# Designing a nanobody against an archaeal HIT domain-containing protein

The target, a HIT domain-containing protein from Archaea: MNCIFCKIVKKEIPAKIIFETEKSLAFMDAFPLAKGHSLVVTKTHYEKVQDISKEDNADLFETVRRTISKVDKITDATLLAVHNGKQSGQEVPHVHVHLIPRSSEDSAGPVHSMFPNPPQLSDKDIQTIYEKLKES

The starting nanobody, numbered sequentially along its chain: EVQLQASGGGLVQAGGSLRLSCAASRSEFELLPFGWYRQAPGKQRELVASISIGGRARYPDSVKGRFAISRDNAENTVYLQMNSLKPEDTAVYYCNTAVTAAKSFWGQGTQVTVSS

This is the structural model for those sequences.
């Protein structure tokens, strides 16, 4: 498997490691969107969040929680983002959580400014979607 | 080990254009992000363009709208198209690649000089 994040986890590629747990690794992004932009990855290769085992998922989010305390030293506010699936913007098919420090001066918007055209949904549309989302 | 060779610099009048090239020697080129940096005398090296593995480009405000980074995976080459050049763009330009913040690979610089 030719996965860059797996190679980092195996220490085959050096990284600026911020924090490490049994199941997860946090390190600095190489081309940061902001000063202090960091990544938290699962040590086991999972492509999508829903594929992570319960134990690895619990460890991942605890590692995120602990790493944010460090990242918040930069600007005291952090945007958490996960691109889950190629169409969402996932370029490396290995679960990674972006921790992006935000400031009032960074000229970036919140997540909702990525979506200028909200959908127009009727009550019937809403009900149909709701029923699909509730299916086992 | 990645070896990078930057080229295409030169002297150009303000308002002009140049295209820089960065040839890479590695076979896994499409698995690497790349950046273009510049350094003027007495100043710190600064990023002027980056391109992700998936081809997403980013630019600081100082060059946004004037510079364009692109990649040609078939030729293992990254380009920086520089338009509407200004005297303050005068610098040595470097390309680099890195997958982590711990280690990066740099090409030799190419001088860009913009006369008024």

Every structure and binding effect described here came from computer prediction, not from experiments at the bench.

## E28L

Our first mutant, E28L in the binder's CDR1, underperformed the starting design in silico. The glutamate had just brushed the target's N2 and K7, and the leucine reached only K7, faintly. An acid suits an amide and a lysine better than a hydrocarbon does, which may explain the loss. The starting design remained the baseline.

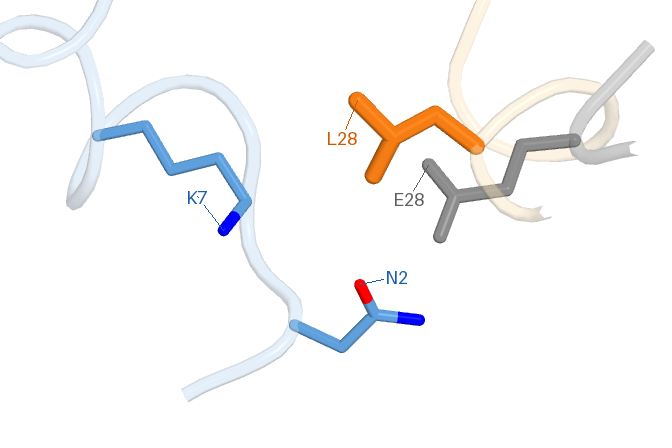
E28L near the target's N2 and K7, with the old side chain in gray, the new one in orange and target residues in blue. Dashes in these pictures mark polar contacts in a single prediction; the text follows the consensus of the predictions, so the two can differ.

## P33T and V99L

Pairing P33T in CDR1 with V99L in CDR3 was expected to hurt binding. The proline had rested against the target's F31, and the valine against its I4 and I13, both nonpolar contacts. The mutant could not be placed reliably on the target, so we had no new contacts to read, and neither mutation was kept.

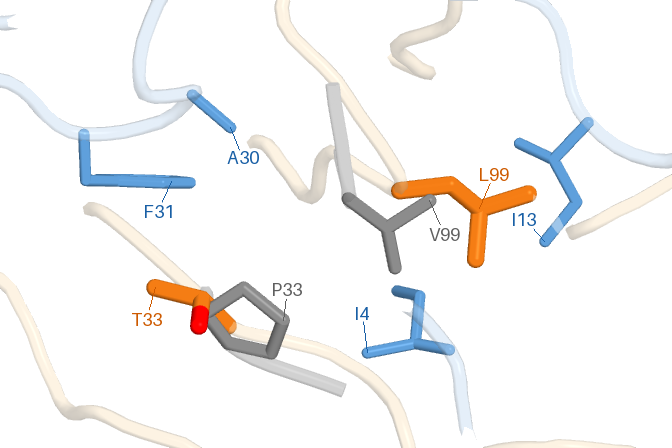
V99L and P33T with the target's I4, I13, A30 and F31.

## F34W and A102R

The mutant with F34W in CDR1 and A102R in CDR3 underperformed badly in silico. The binder's F34 had only grazed the target's F31, while A102 had nestled against the target's P14, A15 and K16. No trustworthy complex emerged. Both replacements were larger, and arginine would bring positive charge near a lysine, so crowding or repulsion was plausible.

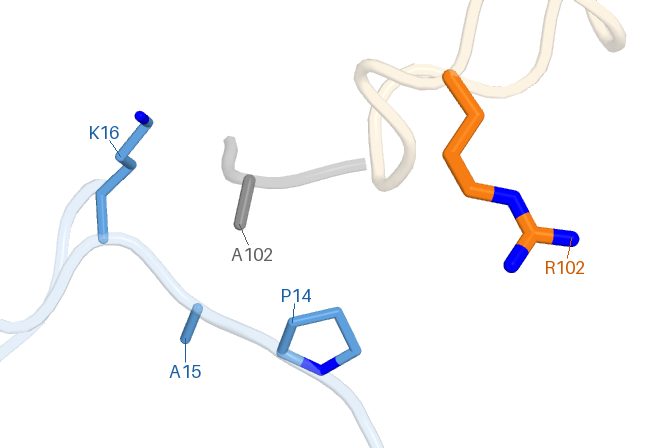
A102R, overlaid on the baseline pose, with the target's P14, A15 and K16.

## R56E and A102L

A large loss in predicted binding followed R56E in CDR2 together with A102L. The arginine had formed a salt bridge with the target's E91, hydrogen-bonded to the backbone of its G89 and leaned on both. The new position of the nanobody was uncertain. Glutamate would put one acid beside another, and leucine might crowd the target's P14 to K16 stretch, but we could not separate these possibilities.

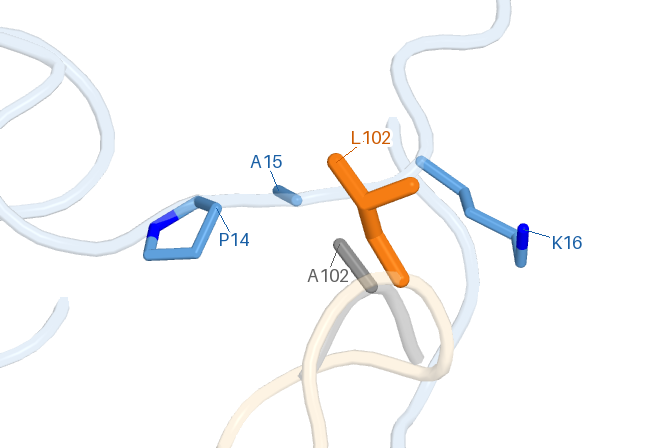
A102L beside the target's P14, A15 and K16.

## K103L

K103L, in CDR3, outperformed the baseline in silico. The leucine lay against the target's P14, as the lysine had, and the binder's A98 gained a contact with the target's F31. Since the local partner stayed the same, the benefit may have come from shedding a long, positively charged side chain and letting the loop settle. This mutant became the baseline.

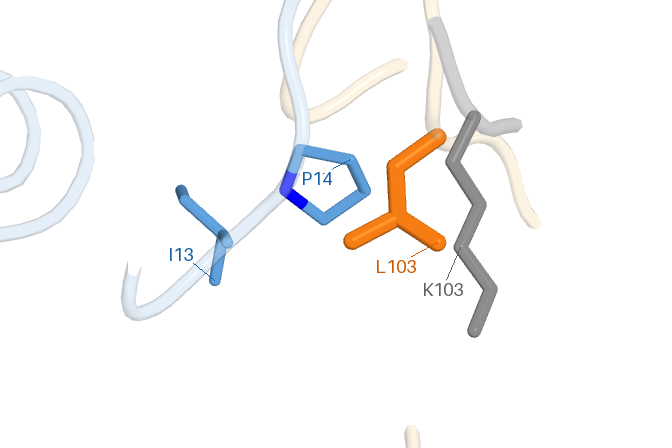
K103L with the target's I13 and P14.

## L31G, S52T and L103V

Next came L31G in CDR1, S52T in CDR2 and L103V, which together left predicted binding about level. Glycine gave up the leucine's faint touch on the target's N2, threonine preserved the serine's hydrogen bond to the target's E91, and valine still met the target's P14. Elsewhere, the binder's E28 lost a salt bridge it had made with the target's K7 in this baseline, at no evident net cost. None of the three was carried forward.

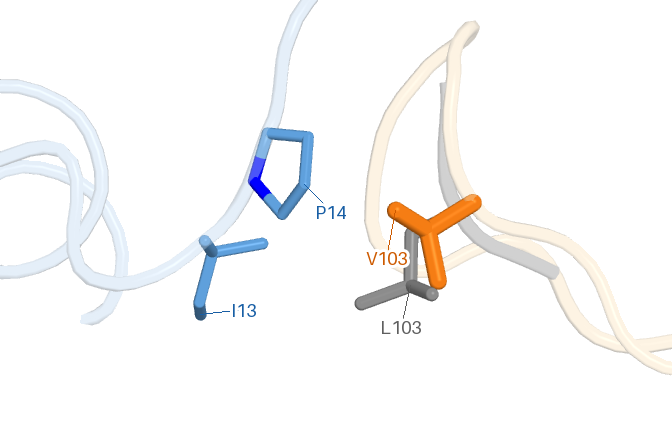
L103V with the target's I13 and P14.

## S52T

On its own, S52T was expected neither to help nor to hurt. Serine and threonine both offered a hydroxyl to the target's E91, and the hydrogen bond persisted. The extra methyl group apparently added nothing, so the serine stayed.

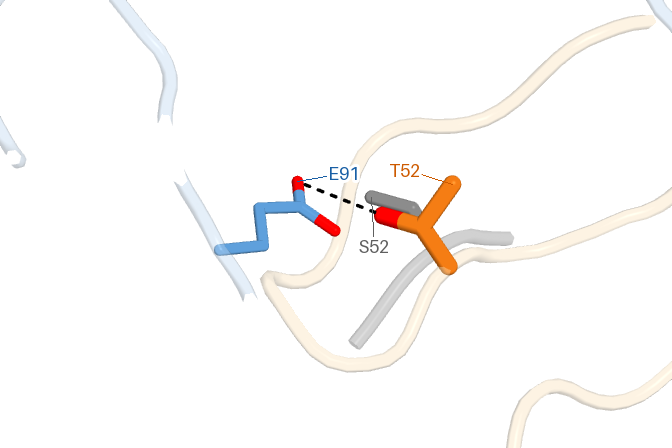
S52T beside the target's E91.

## I53L, T100L and A101S

Combining I53L in CDR2 with T100L and A101S in CDR3 was expected to hurt greatly. The binder's I53 had skimmed the target's E91 and V92, and A101 had sat against the target's K16 and M28. T100 had contacted the target's I8, P14 and A15 and hydrogen-bonded to the P14 backbone. The mutant gave no dependable pose. Leucine has no hydroxyl to offer a backbone, which made T100L a suspect, though not an isolated one.

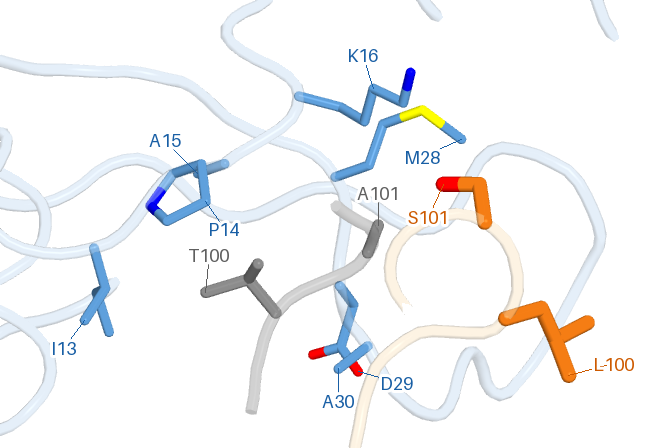
T100L and A101S, overlaid on the baseline pose, with the target's I13 to K16 and M28 to A30.

## A98I

The single CDR3 mutation A98I fell far short of the baseline in silico. The alanine's methyl group had touched the target's F31, and with isoleucine there was no convincing complex. A branched side chain probably did not fit, even though its hydrophobic character suited an aromatic partner.

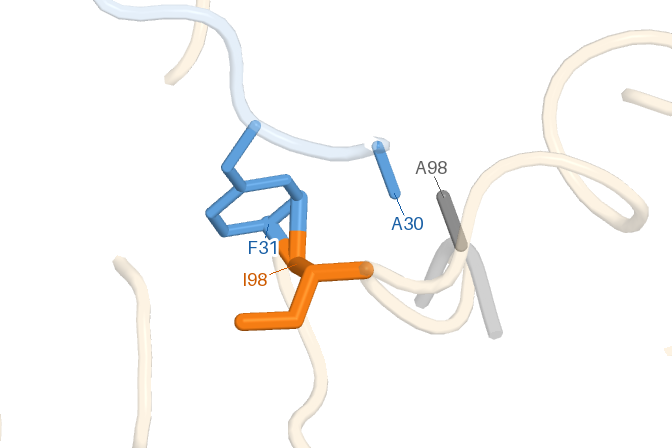
A98I with the target's A30 and F31.

## L31S, I53F and T100V

With L31S, I53F and T100V, the nanobody underperformed by a wide margin in silico. The binder's L31 and I53 had been marginal contacts, near the target's N2 and its E91 and V92 respectively, whereas T100 had bonded to the target's P14 backbone. The new arrangement could not be established. Valine has threonine's shape without its hydroxyl, so that bond was again a candidate, although the other mutations might have contributed.

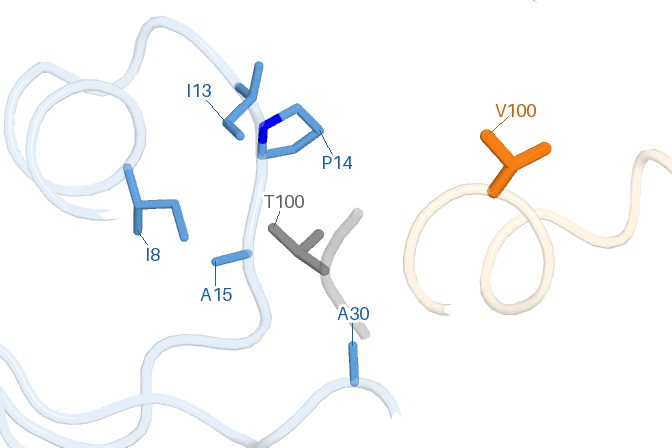
T100V, overlaid on the baseline pose, with the target's I8, I13, P14, A15 and A30.

## V99L and T100S

Together, V99L and T100S were expected to hurt binding severely. The valine had covered the target's I4 and I13, with the threonine alongside on the target's I8, P14 and A15, and the mutant lacked a reliable pose. Both mutations were conservative, and serine retained a hydroxyl, so the contacts offered no clear explanation. The K103L design remained the baseline.

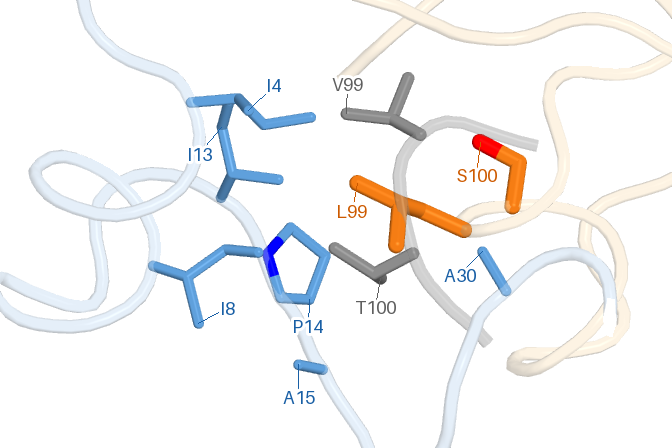
V99L and T100S with the target's I4, I8, I13, P14, A15 and A30.

## R56Y and N96F

The mutant carrying R56Y in CDR2 and N96F in CDR3 outperformed the baseline in silico. By now the arginine had been only grazing the target's E91, and tyrosine lay properly against it. Phenylalanine likewise turned the asparagine's glancing contact with the target's F31 into real packing. The binder's E28 also gained a hydrogen bond to the target's N2, and its I53 closed onto E91.

Broad rings plausibly filled space that had been loosely occupied, though we could not divide the credit. Both mutations entered the baseline.

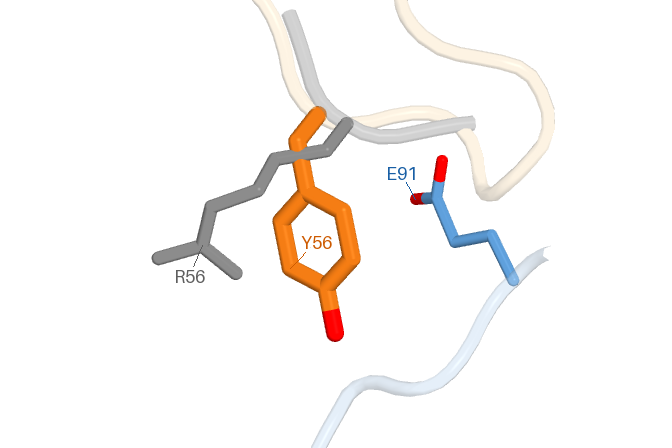
R56Y beside the target's E91.

## P33T and V99L

On this new baseline, P33T with V99L underperformed in silico. Threonine took over the proline's contact with the target's F31, and leucine the valine's contact with the target's I4. With the partners unchanged, the contacts did not account for the decline, and the pair was dropped.

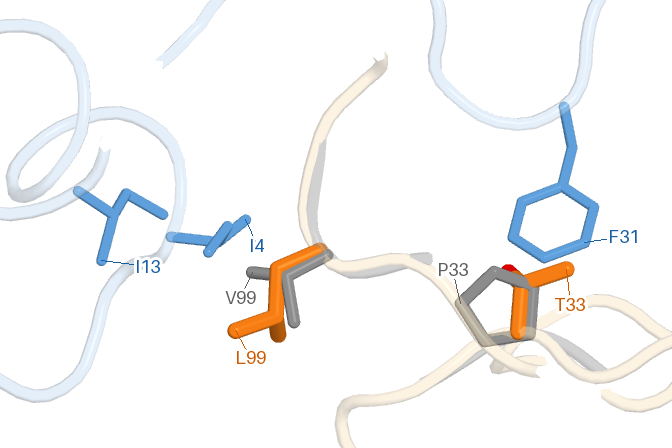
V99L and P33T with the target's I4, I13 and F31.

## P33T

P33T alone was also expected to hurt. Threonine still met the target's F31, but the binder lost the hydrogen bond from E28 to the target's N2 and the packing of I53 on the target's E91. Proline restricts the backbone, so it may have held CDR1 in a shape that seated the wider interface. The proline stayed.

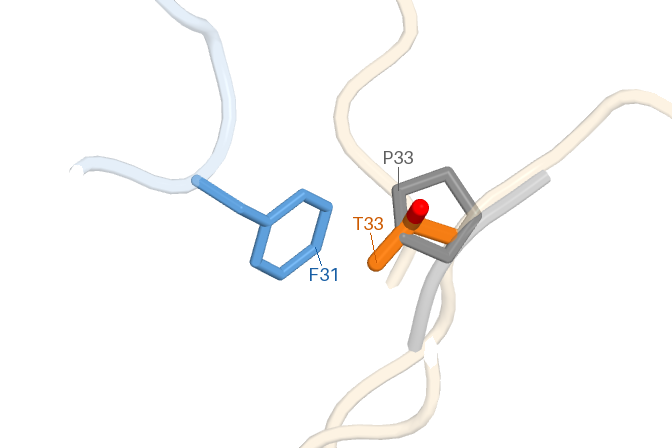
P33T beside the target's F31.

## F96Y, V99L and T100S

The combination of F96Y, V99L and T100S was expected to help. Tyrosine kept a ring on the target's F31, and leucine reached the target's I13 as well as I4, where valine had been contacting just I4. Serine held the hydrogen bond to the target's P14 backbone and the contact with A15, while giving up the threonine's contacts with I8, I13 and the rest of P14. The binder's S50 and A98 came away from F31.

Remember that V99L and T100S had fared very poorly with asparagine at 96 and arginine at 56. Their effect therefore seemed to depend on the surrounding residues, perhaps on an aromatic anchor at 96. All three mutations joined the baseline.

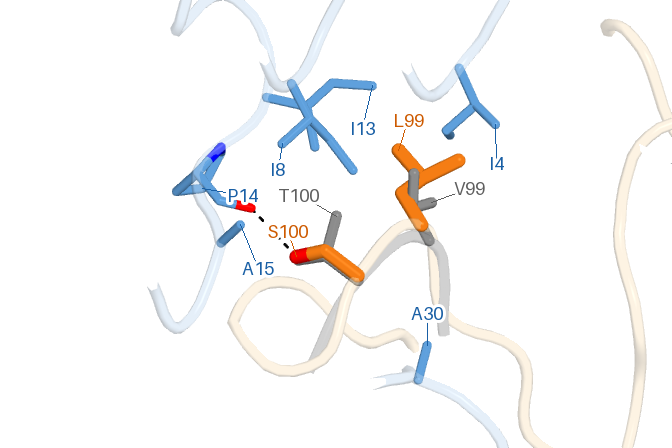
T100S and V99L with the target's I4, I8, I13, P14, A15 and A30.

## L103E

L103E performed on a par with the baseline in silico. Glutamate lay against the target's P14 much as leucine had, presumably through its methylene groups. This suggested that the earlier gain at 103 owed more to removing lysine than to adding a hydrophobic residue. Leucine was retained.

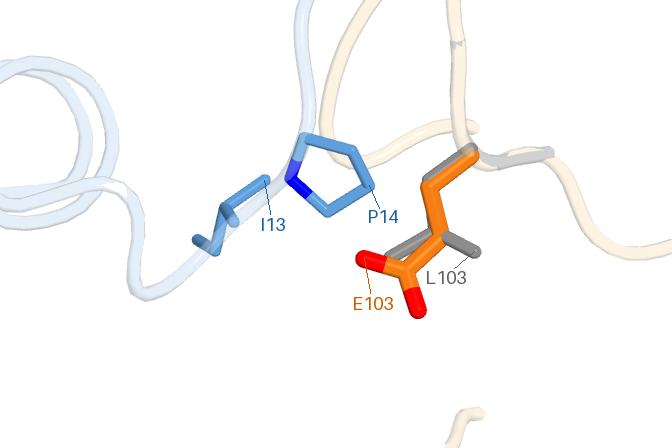
L103E with the target's I13 and P14.

## F34Y, G55L and L99P

Predicted binding hardly moved with F34Y in CDR1, G55L in CDR2 and L99P in CDR3. Positions 34 and 55 stayed at the fringe of the target's F31 and E91 respectively. Proline only skimmed the target's I4, I8, I13 and A30, but the binder's F29 moved onto I4 and I13, possibly making up for the leucine. The binder's E28 traded its hydrogen bond to the target's N2 for a backbone one to K7. The baseline was unchanged.

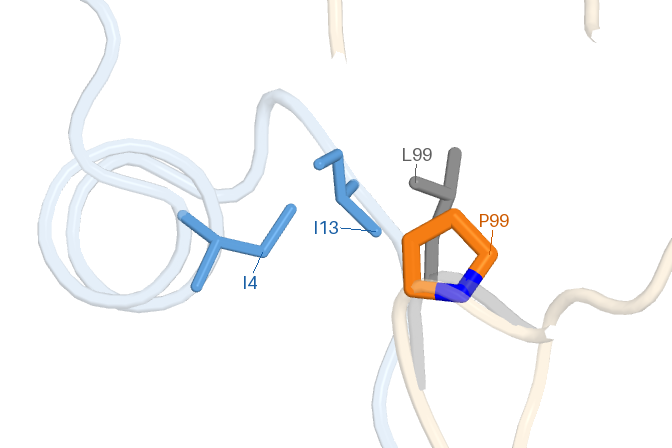
L99P with the target's I4 and I13.

## L103I

L103I made no appreciable difference in silico. Isoleucine covered the target's P14 as leucine had, so the branching of the side chain seemed unimportant here, and leucine stayed.

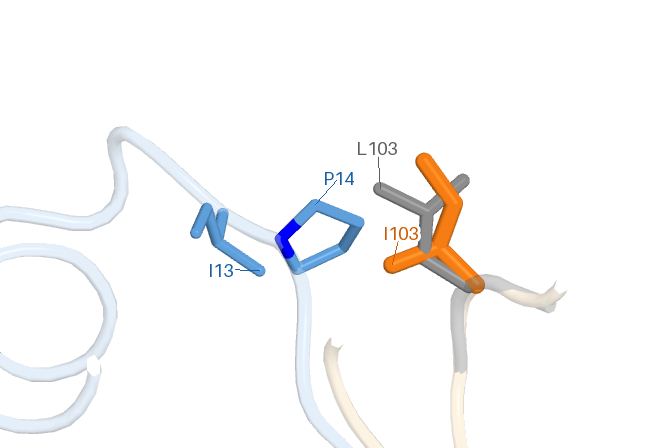
L103I with the target's I13 and P14.

## The best design and what the target wanted

The best design carried R56Y, N96Y, V99L, T100S and K103L. It far outperformed the starting nanobody in silico, and its interface was predicted with confidence.

Its sequence: EVQLQASGGGLVQAGGSLRLSCAASRSEFELLPFGWYRQAPGKQRELVASISIGGYARYPDSVKGRFAISRDNAENTVYLQMNSLKPEDTAVYYCYTALSAALSFWGQGTQVTVSS

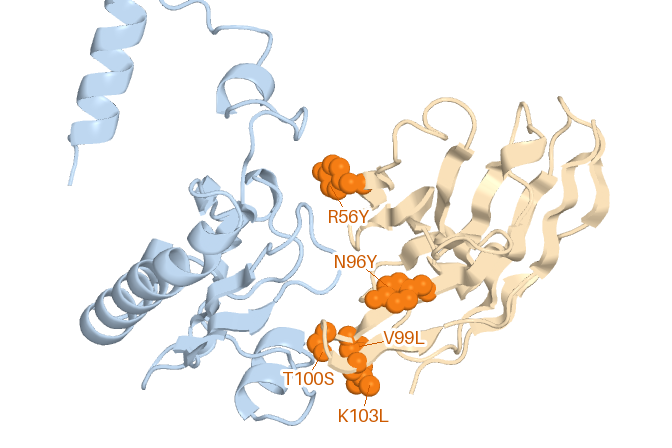
The whole final complex, with the target in pale blue, the binder in pale orange and side chains that differ from the start as orange spheres.

So what did the predictions favor? Around the target's F31, they favored proline at binder position 33 and an aromatic ring at 96, with a small residue at 98. The target's I4 and I13 suited nonpolar cover, supplied by the binder's L99 once the surrounding mutations were in place.

Along the target's P14 to K16 loop, the favored pattern was a small hydroxyl-bearing residue at binder position 100, bonded to the P14 backbone, followed by alanines at 101 and 102. Position 103 accepted leucine, isoleucine or glutamate about equally, and leucine was preferred to lysine.

The target's E91 was held by a hydroxyl at binder position 52 and the backbone of I53 and G54. Tyrosine at 56 arrived in a favorable pair but was not among the main final contacts. At the edges, the binder's E28 bonded to the target's N2, and its R58 lay against the target's L33.

The predictions argued most directly against isoleucine at binder position 98, threonine at 33 and leucine at 28. Bulk at 102, loss of the hydroxyl at 100 and an acid at 56 also looked risky, although each was seen only alongside other mutations.